# Swapping residues in a nanobody against an FeS cluster biogenesis protein

The target is an FeS cluster biogenesis domain-containing protein: MNKFLPLEITSLALQEIKNIKQNKGIPAEYALRIGIRGGGCSASYLIGFDKPKPSDETYEIEDLQILIDKKHLMYLIDLQVDFEETSEGRGFTFTKKTK

The starting binder is a nanobody: EVQLLESGGGEVQPGGSLRLSCAASGFTFSNYSMSWYRQAPGKQREWVSTIGYSGYTIYAESVKGRFTISRDNAKNTLYLQMSSLRAEDTAVYYCAKAQDEGIIPLNPGDYDYWGQGTLVTVKP

Modelled complex:
């Protein structure tokens, strides 16, 4: 029974994450961490590879394991993770979906 | 305060070798992933290699097999051993500190401190 991931990762972002993990040789015990750095108005999102911790909820999408610290879960609901390639650089972006 | 100071750059013939060092201070060095980046004249800064806090290493395809990243946590020092150098390796080399403990950043903006760089020139 799969847990429901509280956020969306676009197909482009997911492909790029998989390519990075494979091409950079990231060890198999590392999974994708999506989380929050700081607090209040200075809070920002982070994305990186990390090892599982006891405080994590673990999710899976297309064989990619995703780690979210339980204390961050409520702040990540309805987040969309996308990937951008512009003349200014390459990077992952974070947008809250509005309804 | 966090400081990163690169050294070991210089002029070398093609096929030669150099060893770069990055002396770190002002943070618990052993807790953070560290990276080397480089910037050739007129080009954007380019990722070269990363060493994790646990010692695992990863490399850009263009340097794989020729460069070796390492760290000495007792000396708070990051190293890059470069061999089989080519003209395209000419650049200013920077060391960079990951912002978050234990994480391998996916975004370049998640490196919060950078050194001033050391120049490597591979003669044509």
């Amino acid at each position: 029974m799969n847990k429901f991931l509280p956020l969306e990762i676009t197909s482009l972002a997911l492909q790029e994450i998989k390519n990075i993990k494979q091409n950079k040789g990231i060890p198999a015990e590392y999974a994708l961490r999506i989380g929050i750095r700081g607090g209040g108005c200075s809070a920002s999102y982070l994305i990186g590879f990390d090892k599982p911790k006891p405080s994590d909820e673990t999710y899976e999408i297309e064989d990619l394991q995703i780690l979210i610290d339980k204390k961050h879960l409520m702040y990540l609901i309805d987040l969309q993770v996308d990937f951008e390639e512009t003349s200014e650089g390459r990077g992952f972006t974070f947008t809250k979906k509005t309804k | 305060e966090v400081q990163l100071l690169e050294s070991g750059g210089g002029e070398v013939q093609p096929g030669g070798s150099l060893r770069l060092s990055c002396a770190a201070s002002g943070f618990t060095f052993s807790n953070y992933s560290m990276s080397w980046y480089r910037q050739a004249p007129g080009k954007q800064r380019e990722w070269v290699s990363t060493i994790g806090y646990s010692g695992y290493t990863i490399y850009a395809e263009s340097v794989k097999g020729r460069f070796t990243i390492s760290r000495d946590n007792a000396k708070n020092t990051l190293y890059l051993q470069m061999s089989s150098l080519r003209a395209e390796d000419t650049a200013v080399y920077y060391c960079a500190k990951a912002q978050d403990e234990g994480i391998i950043p996916l975004n370049p903006g998640d490196y919060d401190y950078w050194g001033q760089g050391t120049l490597v020139t591979v003669k044509p």

Numbering runs sequentially along each chain, with no antibody scheme. The structures and binding effects described here are plausible, but all are computed and none is measured.

The site centres on a target strand running from Tyr45 to Asp50. The binder's CDR3 lies along it, with Ile104 and Leu106 making backbone hydrogen bonds to target Phe49 and Ile47. Binder Asp100 and Asp110 both form salt bridges with target Arg37. CDR2 covers target Lys24, at the end of a helix, and the following loop, while framework Gln44 hydrogen-bonds to the backbone of target Ser87.

## 1. Position 100

Swapping aspartate 100 to phenylalanine in CDR3 is disfavored by the calculation. The aspartate rests against target Arg37 and pairs with its charge, whereas the variant cannot be placed reliably. In this parent sequence, the lost charge or the added bulk may be responsible.

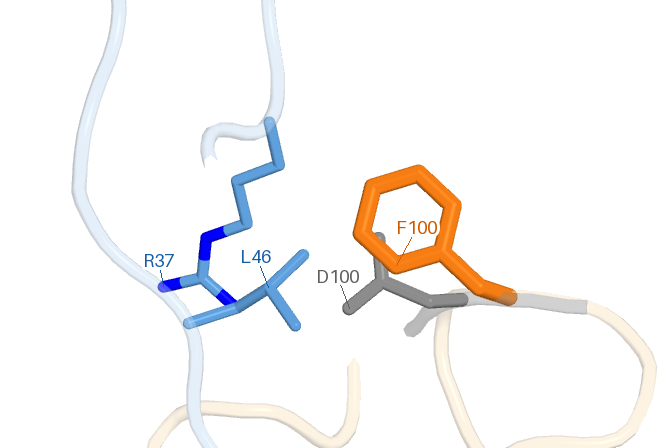
Aspartate 100 to phenylalanine, with the old side chain gray, the new one orange, and target Arg37 and Leu46 blue. Here and below, any dashes link polar atoms that lie close in one sampled model; the text counts only contacts that most of the models share.

## 2. Positions 99 and 102

The calculation disfavors glutamine 99 to tyrosine combined with glycine 102 to phenylalanine. In the parent's CDR3, Gln99 leans on target Arg37 and Gly102 grazes target Phe49 and Asp50. Two rings may be hard for the loop to accommodate, but there is no dependable model of the variant to check.

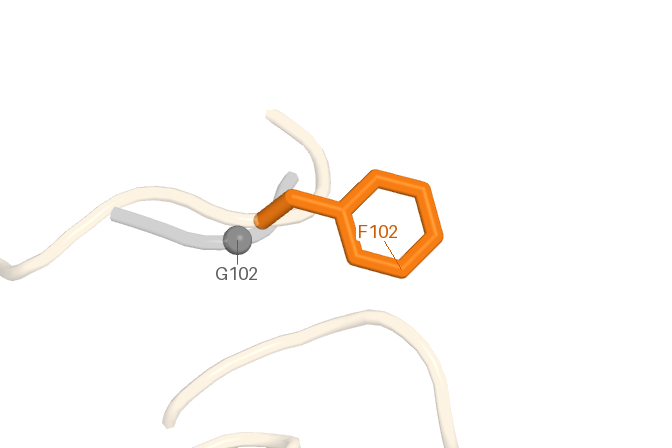
Glycine 102 to phenylalanine, overlaid on the parent's pose, with no target residue near enough to draw.

## 3. Position 100

Aspartate 100 to glutamine is disfavored too. Glutamine is polar but cannot make the salt bridge to target Arg37, and again no clear binding mode emerges. With two very different neutral residues faring worse, the starting design seems to depend on this aspartate. That design remains the parent sequence.

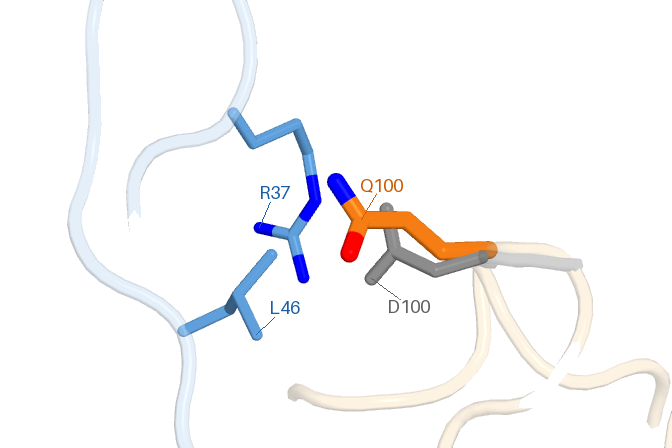
Aspartate 100 to glutamine, overlaid on the parent's pose beside target Arg37 and Leu46.

## 4. Positions 54 and 99

Serine 54 to aspartate, together with glutamine 99 to alanine, is strongly favored by the calculation. In CDR2, Ser54 only brushes target Tyr30, while Asp54 hydrogen-bonds to it and forms a salt bridge with target Lys51. Ala99 gives up most of the glutamine's contact with target Arg37. The new polar anchor is the likelier source of the gain, although neither swap is tested alone. This variant becomes the parent sequence.

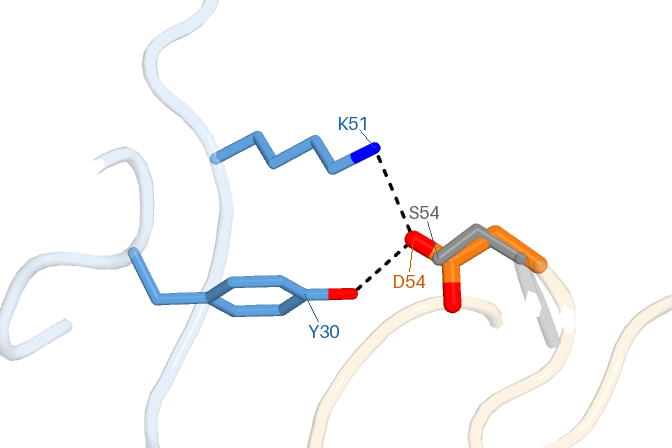
Serine 54 to aspartate, with target Tyr30 and Lys51.

## 5. Positions 105 and 110

Pairing proline 105 to lysine with aspartate 110 to tyrosine is strongly disfavored. Pro105 has little contact with the target strand but may stiffen CDR3, and Asp110 pairs with target Arg37. The variant removes both features and has no trustworthy placement, so their contributions cannot be separated.

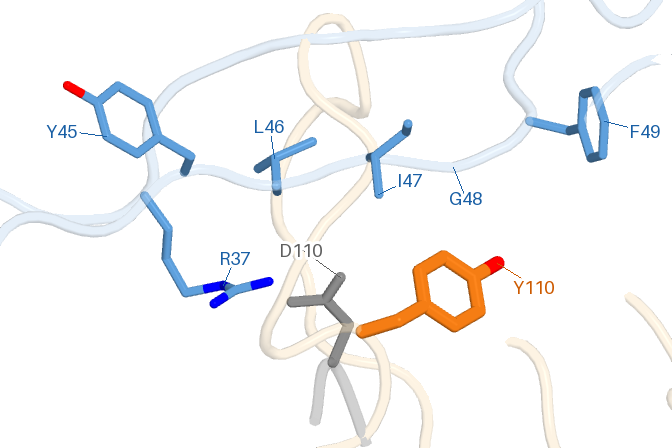
Aspartate 110 to tyrosine, overlaid on the parent's pose near target Arg37 and Tyr45 through Phe49.

## 6. Positions 103 and 107

The calculation strongly disfavors isoleucine 103 to tyrosine with asparagine 107 to leucine, both in CDR3. Tyr103 adds contact with target Leu46, and Leu107 with target Ile47, but a leucine side chain cannot keep the asparagine's hydrogen bond to the backbone of target Phe92. The binder also loses its Gln44 hydrogen bond and Asp110 salt bridge. The extra packing apparently does not make up for these polar links.

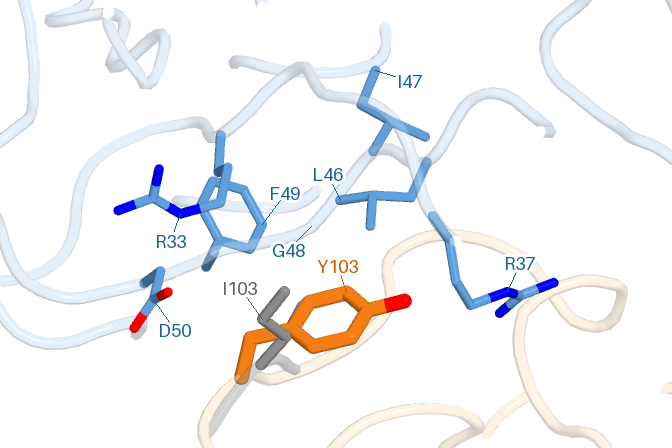
Isoleucine 103 to tyrosine, with target Arg33, Arg37 and Leu46 through Asp50.

## 7. Positions 58 and 100

Isoleucine 58 to asparagine plus aspartate 100 to glutamate is neither favored nor disfavored. In CDR2, Asn58 leaves target Ile26 but hydrogen-bonds to the backbone of target Lys24, as binder Tyr56 now does. Glu100 touches target Arg37 without a salt bridge, and the backbone of binder Gly109 bonds to that arginine. Gains and losses may cancel, and the parent sequence stays.

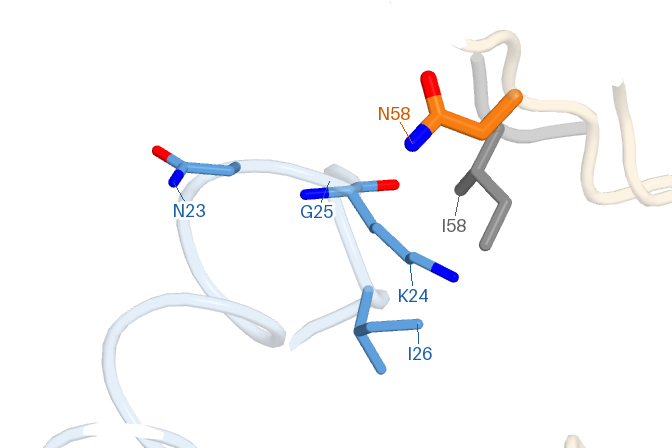
Isoleucine 58 to asparagine, beside target Asn23 through Ile26.

## 8. Position 110

On its own, aspartate 110 to arginine is strongly disfavored by the calculation. Arg110 reaches target Leu46 and hydrogen-bonds to target Ser44, but it puts a positive charge beside target Arg37, where the parent has a salt bridge. Binder Gln44 also loses its hydrogen bond. Turning attraction into repulsion is the natural explanation.

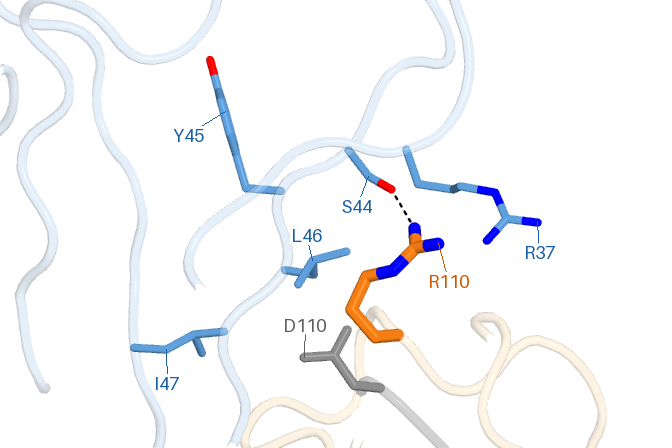
Aspartate 110 to arginine, with target Arg37 and Ser44 through Ile47.

## 9. Positions 58, 105 and 106

This variant combines isoleucine 58 to phenylalanine, proline 105 to leucine and leucine 106 to isoleucine, and it is heavily disfavored. Phe58 loses contact with target Lys24, and binder Tyr56 comes off target Ile26. Leu105 merely skims the surface, while Ile106 keeps the leucine's partners and backbone bond. Poorer CDR2 packing or a looser CDR3 could contribute, but the contacts do not fully explain so large a drop.

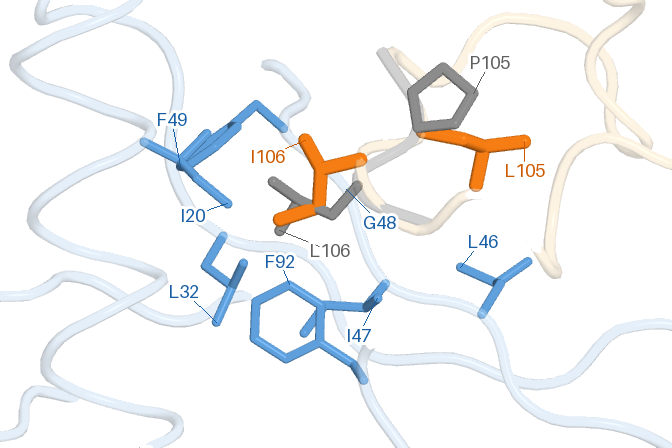
Leucine 106 to isoleucine and proline 105 to leucine, among target Ile20, Leu32, Leu46 through Phe49, and Phe92.

## 10. Position 56

The calculation favors tyrosine 56 to phenylalanine in CDR2. Either ring lies against target Ile26 and Pro27, so the contacts offer no explanation. Only a hydroxyl is removed, and this nonpolar patch may prefer a ring without a polar group to satisfy. Phe56 joins the parent sequence.

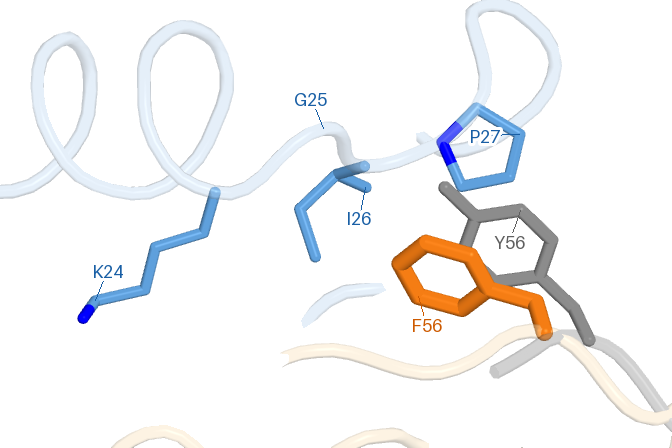
Tyrosine 56 to phenylalanine, beside target Lys24 through Pro27.

## 11. Positions 56, 58 and 107

Together, phenylalanine 56 to isoleucine, isoleucine 58 to tyrosine and asparagine 107 to aspartate are disfavored. Ile56 drops away from target Ile26 and Pro27, which Tyr58 covers at the expense of target Lys24. Asp107, lacking the amide donor, no longer bonds to the backbone of target Phe92. The binder's Leu106 backbone bond and Asp110 salt bridge also go, suggesting that both loops sit less well.

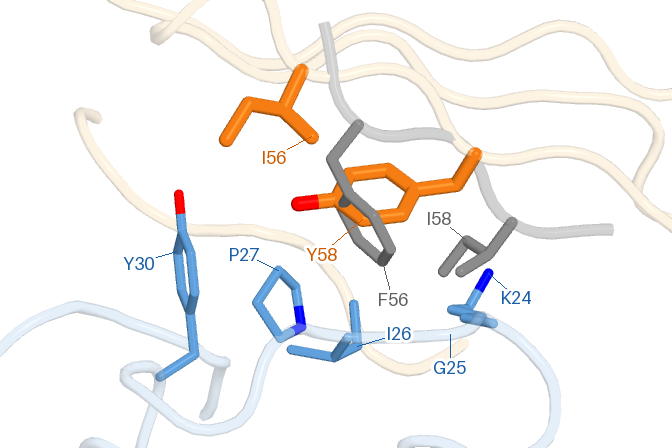
Isoleucine 58 to tyrosine and phenylalanine 56 to isoleucine, with target Lys24 through Pro27 and Tyr30.

## 12. Positions 100 and 106

Aspartate 100 to serine with leucine 106 to phenylalanine is disfavored by the calculation. Ser100 loses the salt bridge and hardly reaches target Arg37. Phe106 keeps its backbone bond but trades target Ile20 for Ile17 and Leu32. New hydrogen bonds from binder Gln44 and Gly109 evidently do not compensate, and either swap could carry the cost.

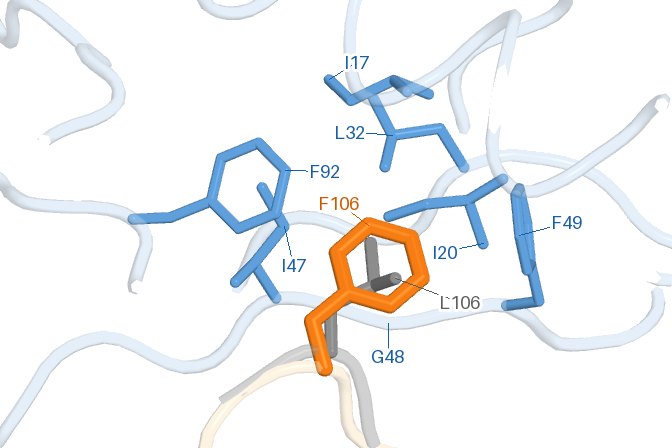
Leucine 106 to phenylalanine, among target Ile17, Ile20, Leu32, Ile47 through Phe49, and Phe92.

## 13. Positions 100 and 103

The calculation is about indifferent to aspartate 100 to arginine with isoleucine 103 to methionine. Arg100 leaves target Arg37 and sits near the like charges of target Arg33 and Lys53. Flexible Met103 keeps the isoleucine's contacts and adds target Arg33, Leu46 and Ile47, while binder Gly109 and Asp110 gain hydrogen bonds. These additions may offset the repulsion. Neither swap is kept.

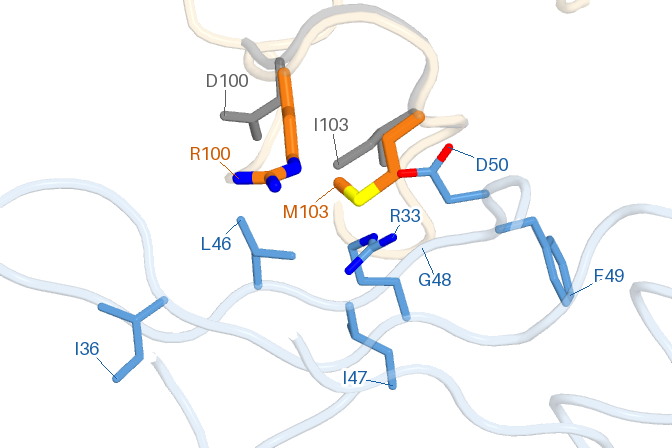
Isoleucine 103 to methionine and aspartate 100 to arginine, with target Arg33, Ile36 and Leu46 through Asp50.

## 14. Positions 57, 58 and 100

A variant carrying threonine 57 to glutamine, isoleucine 58 to tryptophan and aspartate 100 to glutamine is strongly disfavored. Gln57 gains only a glancing contact with target Lys24, and Trp58 keeps that lysine but loses target Ile26. Gln100 meets target Arg37 without a salt bridge, and binder Ile103 slips off target Asp50. The bulky tryptophan may fit poorly, though its effect is not isolated.

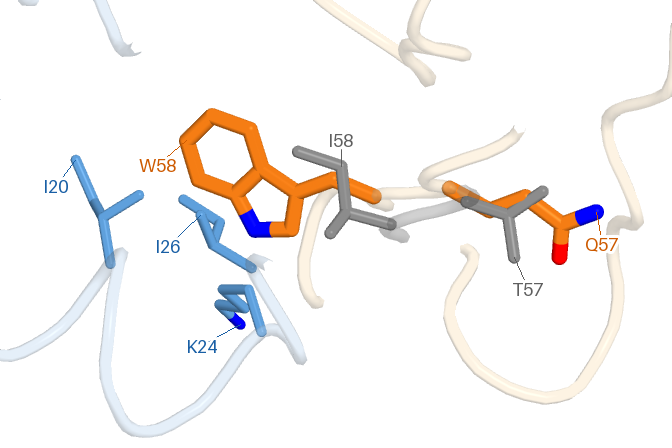
Isoleucine 58 to tryptophan and threonine 57 to glutamine, near target Ile20, Lys24 and Ile26.

## 15. Positions 52, 59 and 102

Glycine 52 to alanine, tyrosine 59 to phenylalanine and glycine 102 to serine are jointly favored by the calculation. The CDR2 changes look modest: Ala52 just reaches target Tyr30, and Phe59 loses a faint contact with target Lys24. In CDR3, where glycine only grazes the surface, Ser102 hydrogen-bonds to target Asp50 and Lys53. A hydroxyl can both donate and accept, which makes this a plausible but unproven source of the gain. All three swaps enter the parent sequence.

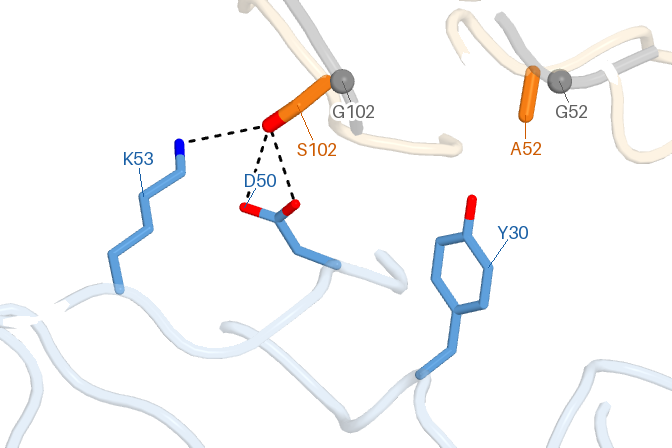
Glycine 102 to serine and glycine 52 to alanine, with target Tyr30, Asp50 and Lys53.

## 16. Positions 103 and 110

Isoleucine 103 to leucine with aspartate 110 to asparagine comes out about level in the calculation. Leu103 loses contact with target Leu46 and Asp50. Asn110 exchanges the salt bridge for hydrogen bonds to the backbone of target Tyr45 and Ile47, and binder Asp112 takes over the pairing with target Arg37. That replacement may be why losing the charge is tolerated. The parent sequence is unchanged.

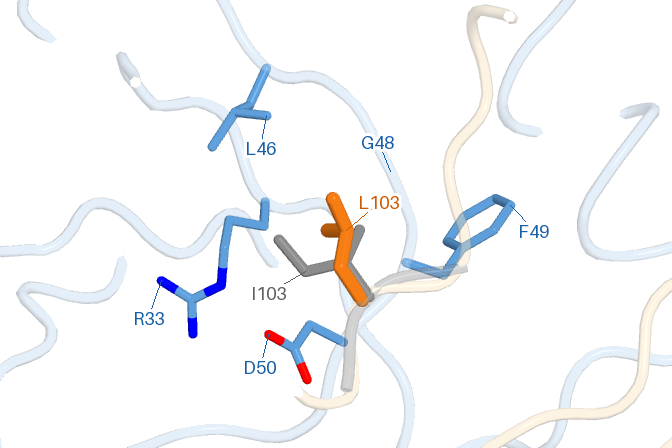
Isoleucine 103 to leucine, with target Arg33, Leu46 and Gly48 through Asp50.

## 17. Position 100

Swapping aspartate 100 to isoleucine makes little difference to the calculation and is not carried forward. Ile100 still rests on target Arg37, and although the salt bridge is gone, the backbone of binder Gly109 bonds to the arginine. Binder Ile103 loses contact with target Asp50. Neutral residues here hurt the starting design, so the anchors acquired since may have made this charge dispensable.

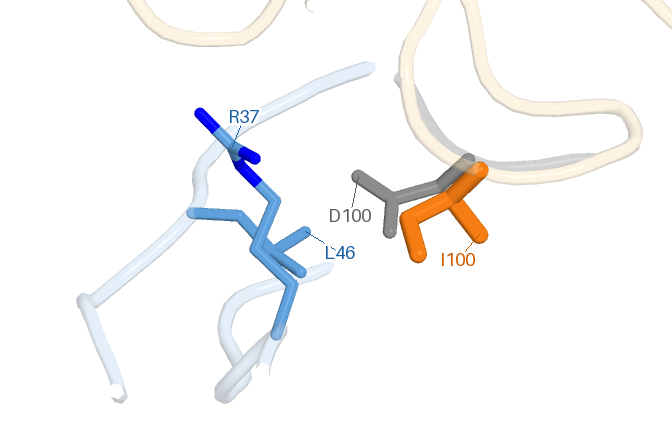
Aspartate 100 to isoleucine, beside target Arg37 and Leu46.

## What this target wants

The best design overall is variant 15: EVQLLESGGGEVQPGGSLRLSCAASGFTFSNYSMSWYRQAPGKQREWVSTIAYDGFTIFAESVKGRFTISRDNAKNTLYLQMSSLRAEDTAVYYCAKAADESIIPLNPGDYDYWGQGTLVTVKP

It carries Ala52, Asp54, Phe56, Phe59, Ala99 and Ser102. The calculation strongly favors it over the start and models its interface with confidence.

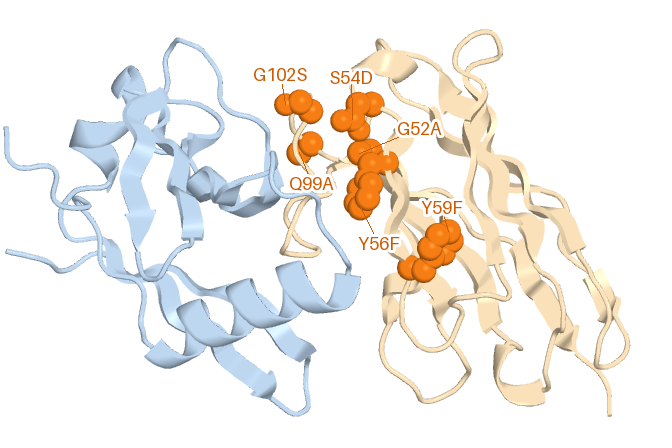
The final complex, with the target pale blue, the binder pale orange and side chains that differ from the start as orange spheres.

The predictions favor a CDR3 that pairs with the target strand through the backbones of Ile104 and Leu106, with the leucine nestled among target Ile20, Ile47, Phe49 and Phe92. A nonaromatic hydrophobic residue appears to suit binder position 103, and an asparagine at 107 secures the backbone of target Phe92.

Around that core, the favored designs place short polar side chains: binder Asp54 at target Tyr30 and Lys51, and binder Ser102 at target Asp50 and Lys53, although each arrives with other swaps. Target Arg37 seems to want an acidic partner, usually binder Asp110, while position 100 becomes more permissive in later designs. Over target Lys24, Ile26 and Pro27, the predictions favor binder Phe56 and Ile58, with framework Trp47 also resting on the lysine.

They argue against a positive charge at binder position 110, and against adding bulk at the price of established hydrogen bonds. Every variant with an aromatic residue at 58, or a replacement for Pro105, Leu106 or Asn107, is also disfavored, though those swaps appear only in combinations.